# Edits to a minibinder against a bacterial ArsR family transcriptional regulator

Target sequence: MPENDIFKALADPTRRSIFEKLAAGSMHASALREGMDISQSAMSQHLAVLRNAGLVSEQRQGRFMHYEVDPEGLAQIAGWLAKYRAYWPQRVDALKGLLKDMDQ

Starting binder sequence: GYNDVLARAQRIINDYLFGPPEEDLRAALERARRNLRREIRRYFRDEGITDPAEQRRIIRELRDALLRVVDNYVDAMRLLAGPDFLNASQ

In silico complex, binder last:
């Protein structure tokens, strides 16, 4: 399910931070790394996960690859939220109750 | 091993959380409960874990790991449902 991939991609705090930065404006990978204590290879892996989930896209700008939030991914998120917003809190609360009762 | 049962448990909670919106929530939750219990019993059987104290420790460890997964999904939802992203998608 595409929404499952989106939530998995954003289940990591670093990837959420990257996505928030890109929502404010497109930028290249080295600019994204500023203020984040992660290697270039780790950043590349995070961006690949976000791209594969359809949340970001890359574009060549001269010598550099720039990243931006993918408009198609945003439309898909909006469609999913329109369907699930009313149900998601109930699903989460019920599941948390089930999990908290596992050791009983 | 333990990482295998954790991965299977994660798939079970993902199937519940991301199931069809029209699905009977009570039935889906009970299916998740049954499937989790089955995977945990299988793990104890396959590993020869019979000591009740060890079983309880493992169940608590699994519970805590799965609650962290759910908390991360909640954080992702709050990000996606924020006004900056909902308005930008229109």
């Amino acid at each position: 399910m595409p929404e499952n991939d989106i939530f998995k991609a954003l289940a990591d705090p670093t990837r959420r931070s990257i996505f928030e930065k890109l929502a404010a404006g497109s930028m290249h990978a080295s600019a994204l790394r500023e203020g984040m204590d992660i290697s270039q290879s780790a950043m590349s892996q995070h961006l690949a996960v976000l791209r594969n989930a359809g949340l970001v896209s890359e574009q060549r700008q001269g010598r550099f690859m720039h990243y931006e939030v993918d408009p198609e991914g945003l439309a898909q998120i909006a469609g999913w939220l329109a369907k699930y917003r009313a149900y998601w809190p109930q699903r989460v609360d019920a599941l948390k109750g089930l999990l908290k009762d596992m050791d009983q | 091993g333990y990482n295998d049962v954790l991965a299977r448990a994660q798939r079970i909670i993902n199937d519940y959380l991301f199931g069809p919106p029209e699905e009977d929530l009570r039935a889906a939750l009970e299916r998740a409960r049954r499937n989790l219990r089955r995977e945990i019993r299988r793990y104890f059987r396959d590993e020869g874990i019979t000591d009740p104290a060890e079983q309880r420790r493992i169940i608590r460890e699994l519970r805590d790991a799965l609650l962290r997964v759910v908390d991360n999904y909640v954080d992702a939802m709050r990000l996606l449902a924020g006004p900056d992203f909902l308005n930008a998608s229109q």

The site on this ArsR family regulator is mostly helical and largely hydrophobic. Target F7, L10 and A11 form one patch with W80, L81 and W88, bordered by R16, F19 and E20. A second stretch follows the target's C-terminal helix through R91, V92, L95, L99 and M102.

The 90-residue binder lays helix 3 across both regions, forming salt bridges with target R16, K96 and D103. Helix 1 and the following loop sit against target F7, Y84, W88 and R91, while helices 2 and 4 cover the margins. All structures, and all gains, losses and neutral effects described here, are computational estimates rather than measurements.

## L25K/V70T

The predicted effect of L25K/V70T on binding, judged against the starting design, is neutral. In binder helix 2, L25 lies against target Q90 and R91, whereas lysine hydrogen-bonds to Q90. In helix 3, threonine at position 70 keeps target K96 but loses L95. The new polar contact may offset the lost packing. Neither edit is kept.

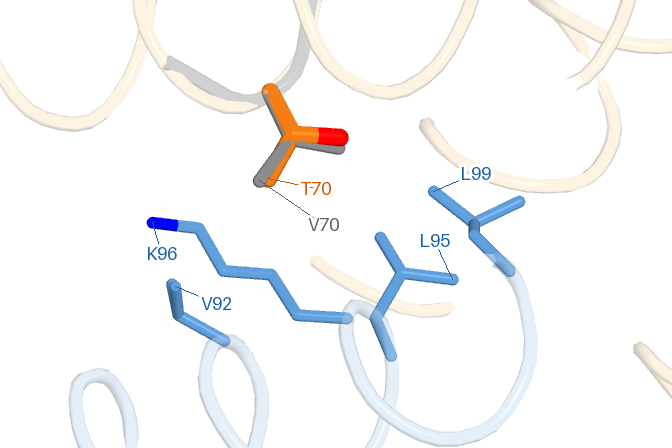
V70T beside target V92, L95, K96 and L99, with the old side chain gray, the new one orange and target residues blue. Only one of the repeated predictions is pictured each time, with dashes for its possible hydrogen bonds; the text goes by what most predictions agree on, which may be fewer bonds.

## L25P/R33H

Versus the starting design, the L25P/R33H variant is predicted to be about as good a binder. Proline gives up the leucine's contacts with target Q90 and R91, while histidine, also in helix 2, meets target L98 as arginine does. This suggests that the contacts at position 25 contribute little. The starting design stays.

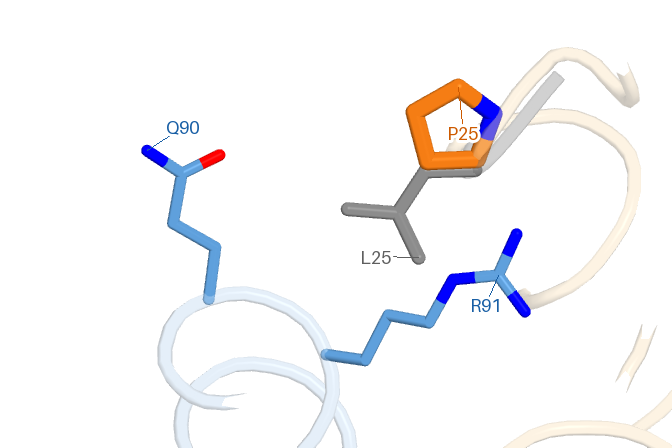
L25P beside target Q90 and R91.

## L79F

Should L79F be made, recognition of the target is expected to remain much the same. The helix 3 leucine touches target L10, R16 and E20, and the larger ring also reaches F19. Other contacts appear elsewhere, but binder N72 loses its hydrogen bond to target A11, and binder Y73 leaves that alanine. Gains and losses may cancel, and the edit is set aside.

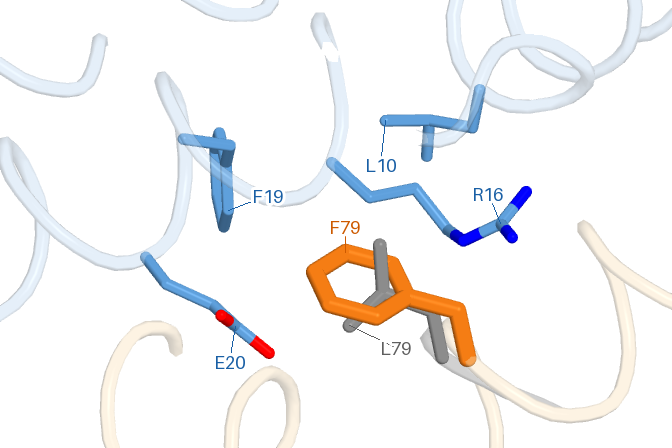
L79F among target L10, R16, F19 and E20.

## V5I

The computed effect of V5I on binding is neutral. Neither valine nor isoleucine makes lasting contact with the target from this helix 1 position, so the extra carbon probably has nothing to engage. The starting design remains the best design so far.

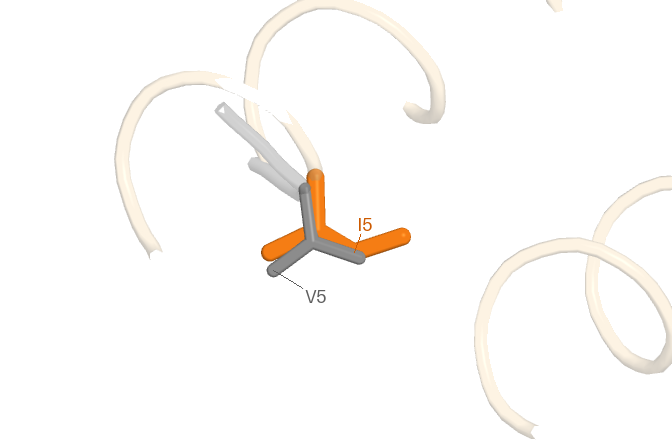
V5I, with no target residue near enough to be drawn.

## L17I/L80K

Versus the best design so far, the L17I/L80K variant is predicted to be a far weaker binder. In helix 1, isoleucine keeps target W88 and L95 but loses R91 and V92. In helix 3, L80 nestles among target F7, L10 and I77, whereas lysine only grazes target E20. Hydrogen bonds to target R91 and A11 also disappear. A charge is plausibly ill-suited to this nonpolar patch, although the two edits' effects cannot be separated. Both are discarded.

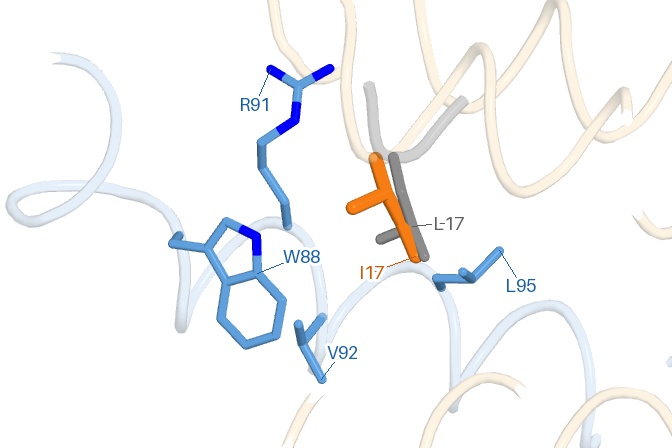
L17I beside target W88, R91, V92 and L95.

## N72A/L79F

With N72A/L79F, recognition of the target is expected to improve. Alanine in helix 3 stays against target A11 without the asparagine's hydrogen bond, and phenylalanine again adds target F19. Binder L80 gains target I6 and L81, while the salt bridge from binder D75 to target R16 is lost. Since L79F alone is neutral, the gain appears to need N72A, perhaps because a smaller residue lets the helix settle better. Both edits are carried forward.

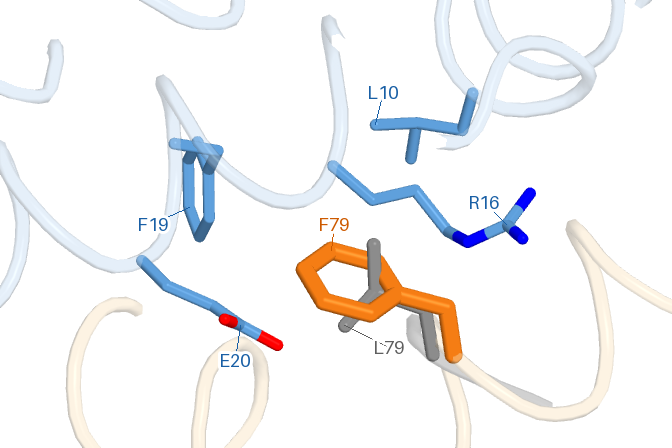
L79F, made together with N72A, among target L10, R16, F19 and E20.

## Y73W

The predicted effect of Y73W, judged against the best design so far, is a reduction in binding. The helix 3 tyrosine rests on target F7 and K8, but tryptophan retains only F7. The site may suit tyrosine's particular shape, which a bulkier ring does not reproduce. Tyrosine stays.

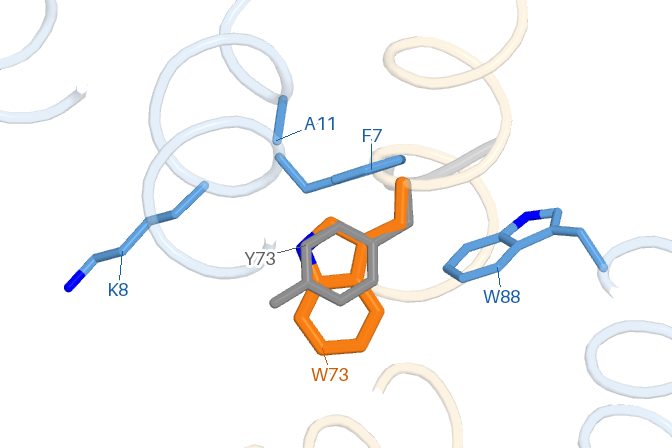
Y73W beside target F7, K8, A11 and W88.

## A7E/Y16I

Versus the best design so far, the A7E/Y16I variant is predicted to be the stronger binder. Both edits lie in helix 1, where position 7 has no persistent target contact before or after. Isoleucine keeps target L95 and the hydrogen bond from its own backbone to target R91, but lacks tyrosine's packing and second hydrogen bond with that arginine. These losses do not explain the gain, and neither edit can be credited from this variant alone. Both are carried forward.

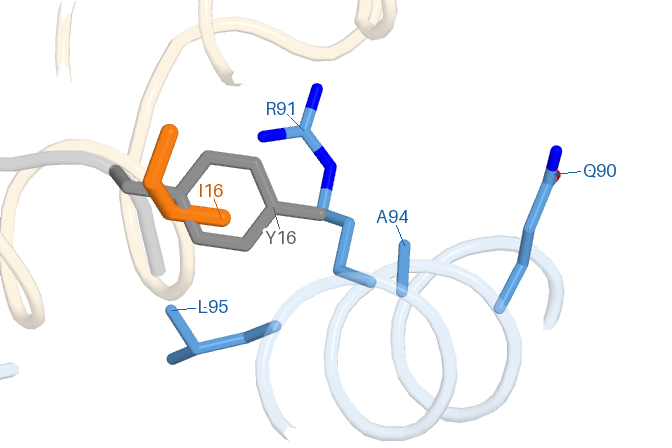
Y16I beside target Q90, R91, A94 and L95.

## A81G

Should A81G be made, recognition of the target is expected to deteriorate. The alanine, late in helix 3, only brushes target R85, and glycine loses even that. Glycine's flexibility tends to destabilize helices, which may matter more than so slight a contact. Alanine is retained.

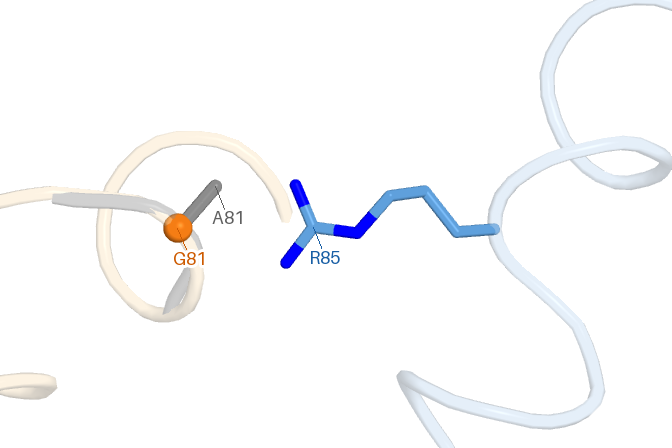
A81G beside target R85.

## F79L

The modelled effect of the reversion F79L is a reduction in binding. Leucine touches the same target residues as phenylalanine: L10, R16, F19 and E20. The salt bridge from binder D75 to target R16 returns, but binder Y73 loses a hydrogen bond to target N4, and binder L80 loses target I6. The ring, neutral in the starting design, thus seems useful in this background, possibly by positioning its neighbours. Phenylalanine stays.

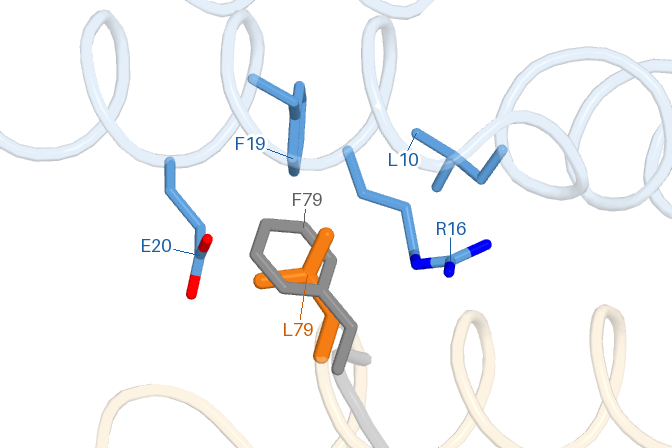
F79L among target L10, R16, F19 and E20.

## I16Y/V74T

Versus the best design so far, the I16Y/V74T variant is computed to be the weaker binder. Tyrosine recovers its additional contacts with target R91. In helix 3, valine's packing against target V92 gives way to threonine's glancing contact with W88 and V92. Other binder residues lose contacts with target A11, I77 and V92. This variant alone cannot assign the loss to either edit, and the pair is not adopted.

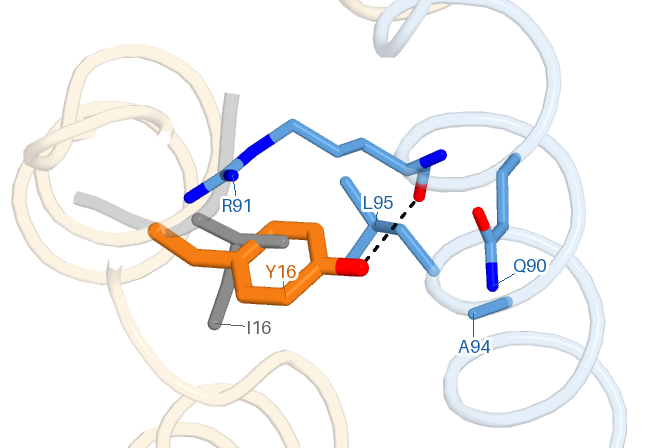
I16Y beside target Q90, R91, A94 and L95.

## I13Y/L62A

With I13Y/L62A, recognition of the target is predicted to deteriorate. Tyrosine in helix 1 meets target L95 just as isoleucine does, while alanine in helix 3 scarcely reaches the leucine's partner, target M102. Despite some gains elsewhere, binder L17 loses target W88 and binder M77 loses target W80. Added bulk at position 13 or a gap at 62 could be responsible. Neither edit is kept.

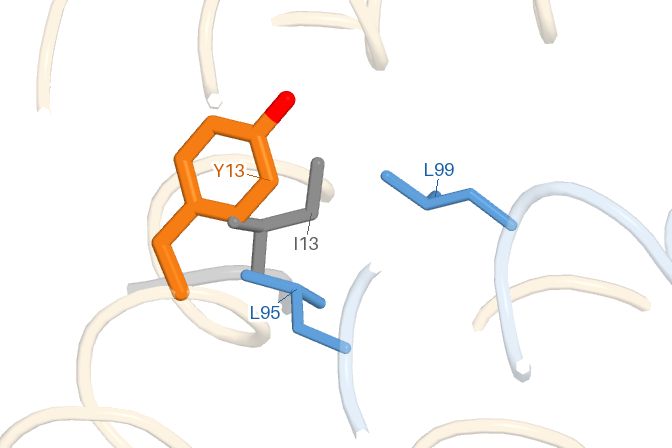
I13Y beside target L95 and L99.

## P21N/A88S

The predicted effect of P21N/A88S is a reduction in binding. In the loop after helix 1, asparagine preserves the contacts with target Y84 and Y87 and adds a hydrogen bond to the backbone of target K83. In helix 4, serine loses alanine's contact with target F19. A looser loop, or a polar group near that ring, may outweigh the new bond. Both edits are dropped.

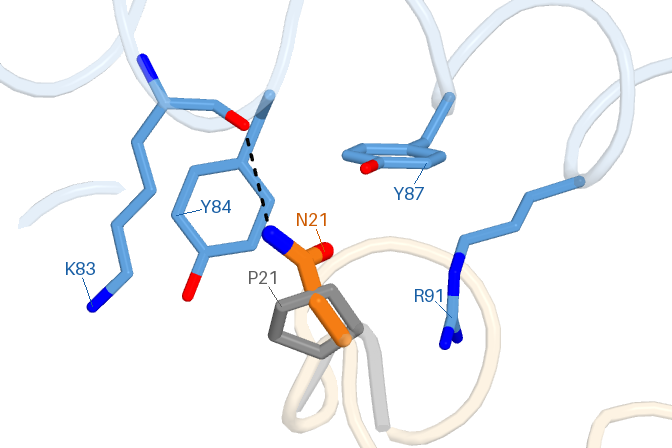
P21N beside target K83, Y84, Y87 and R91.

## N14A/M77I

Versus the best design so far, the N14A/M77I variant is predicted to bind far more weakly. Alanine removes a hydrogen bond from helix 1 to target N4. In helix 3, isoleucine keeps target F7, W80 and W88 but loses L81. Long, flexible methionine may fill this aromatic cluster better than a branched residue, though the missing hydrogen bond could also matter. The variant is discarded.

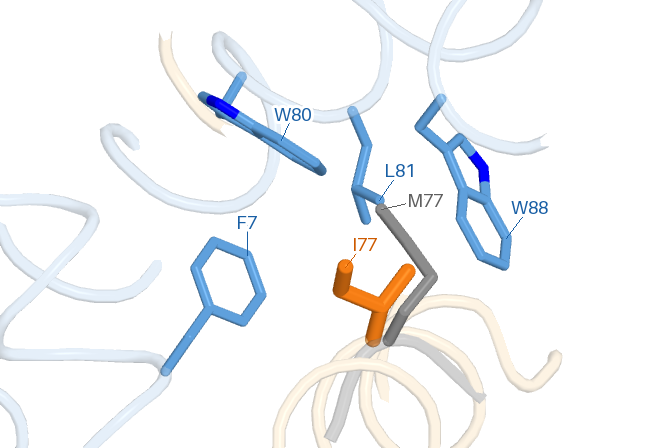
M77I among target F7, W80, L81 and W88.

## V74T

Should V74T be made alone, recognition of the target is expected to improve. Threonine only skims target W88 and V92, whereas valine sits against V92. Elsewhere, binder V70 takes up target V92 as binder L17 releases it, binder L36 reaches target M102, and the binder G19 backbone hydrogen-bonds to target R91. The benefit may therefore come from a small repositioning. The result also points to I16Y as the harmful part of I16Y/V74T. V74T is carried forward.

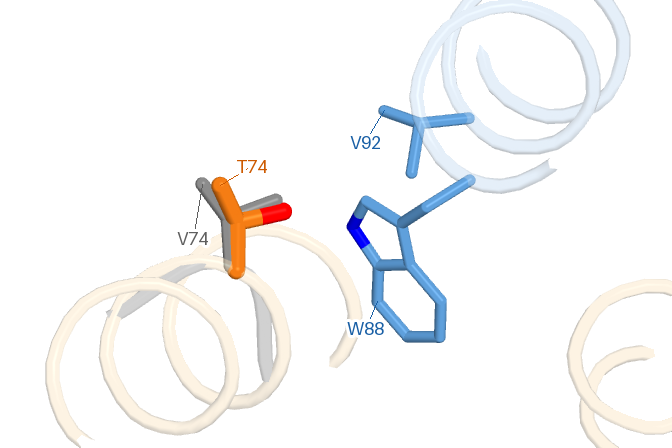
V74T beside target W88 and V92.

## Y73L

The computed effect of Y73L, judged against the best design so far, is a large reduction in binding. Here tyrosine hydrogen-bonds to target N4 and contacts F7, K8, A11 and W88. Leucine loses both the hydrogen bond and target A11. Together with Y73W, this suggests that the site favors tyrosine's shape and hydroxyl over hydrophobicity alone. Tyrosine is retained.

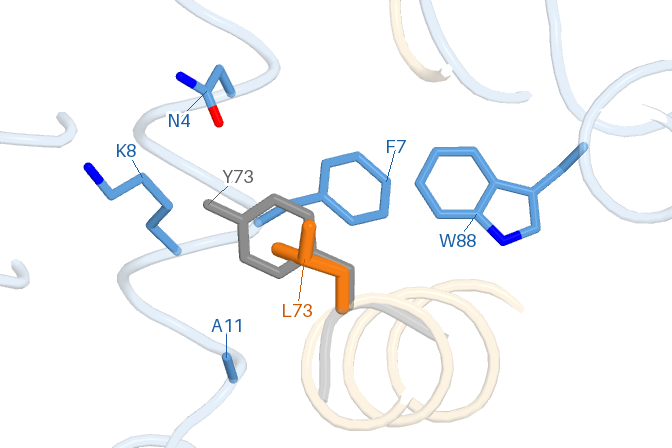
Y73L among target N4, F7, K8, A11 and W88.

## D15M

Versus the best design so far, the D15M variant is predicted to be about as good a binder. Neither side chain engages the target consistently from this helix 1 position, which probably explains the tolerance. Binder L36 loses target M102 at no evident cost. The edit is not kept.

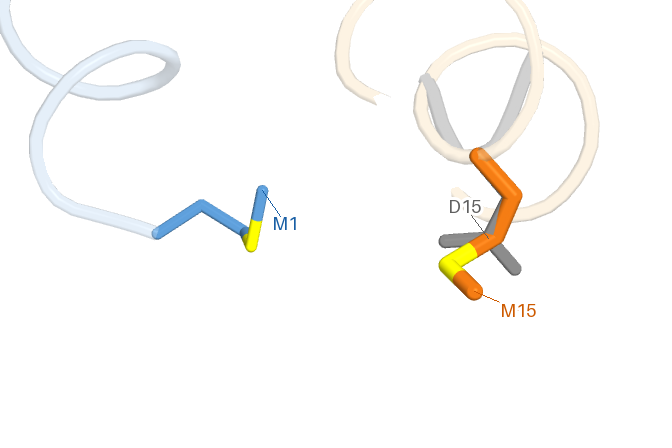
D15M near target M1.

## A7E/Y16I/N72A/V74T/L79F

The best design overall carries these five edits. It is predicted to bind far better than the starting design, and its interface is modelled with confidence.

Final binder sequence: GYNDVLERAQRIINDILFGPPEEDLRAALERARRNLRREIRRYFRDEGITDPAEQRRIIRELRDALLRVVDAYTDAMRFLAGPDFLNASQ

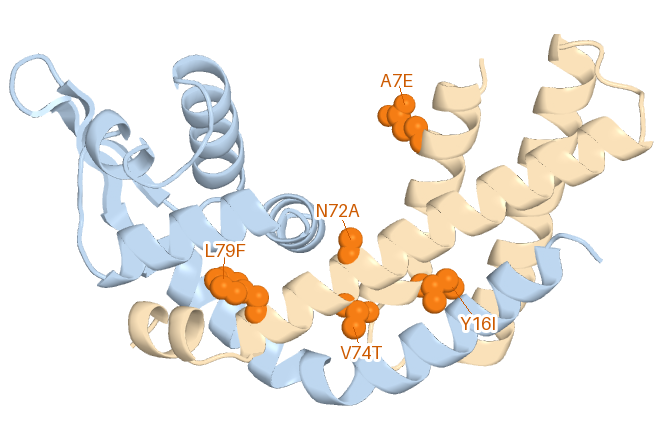
The final complex, with the target pale blue, the binder pale orange and the side chains that differ from the start as orange spheres.

## What the predictions favor against this target

The predictions favor a largely hydrophobic helix 3 face around target F7, L10 and W88, with tyrosine at binder position 73 and, judging from paired edits, methionine at 77 and leucine at 80. Small alanine at 72 works together with phenylalanine at 79, which reaches target F19. Binder I13, L17, F18, L62, L66 and V70 supply further nonpolar contact. Backbone hydrogen bonds to target R91 and salt bridges to target K96 and D103 complete the interface.

More contact at a position is not always favored: isoleucine appears preferable to tyrosine at binder position 16, and threonine to valine at 74. Binder positions 5, 15, 25 and 33 tolerate the edits tried. The predictions argue against tryptophan or leucine at 73, glycine at 81 and a return to leucine at 79. Less certainly, because these edits come in pairs, they also disfavor a charge at 80, a β-branched residue at 17 or 77, and a shortened side chain at 14 or 62.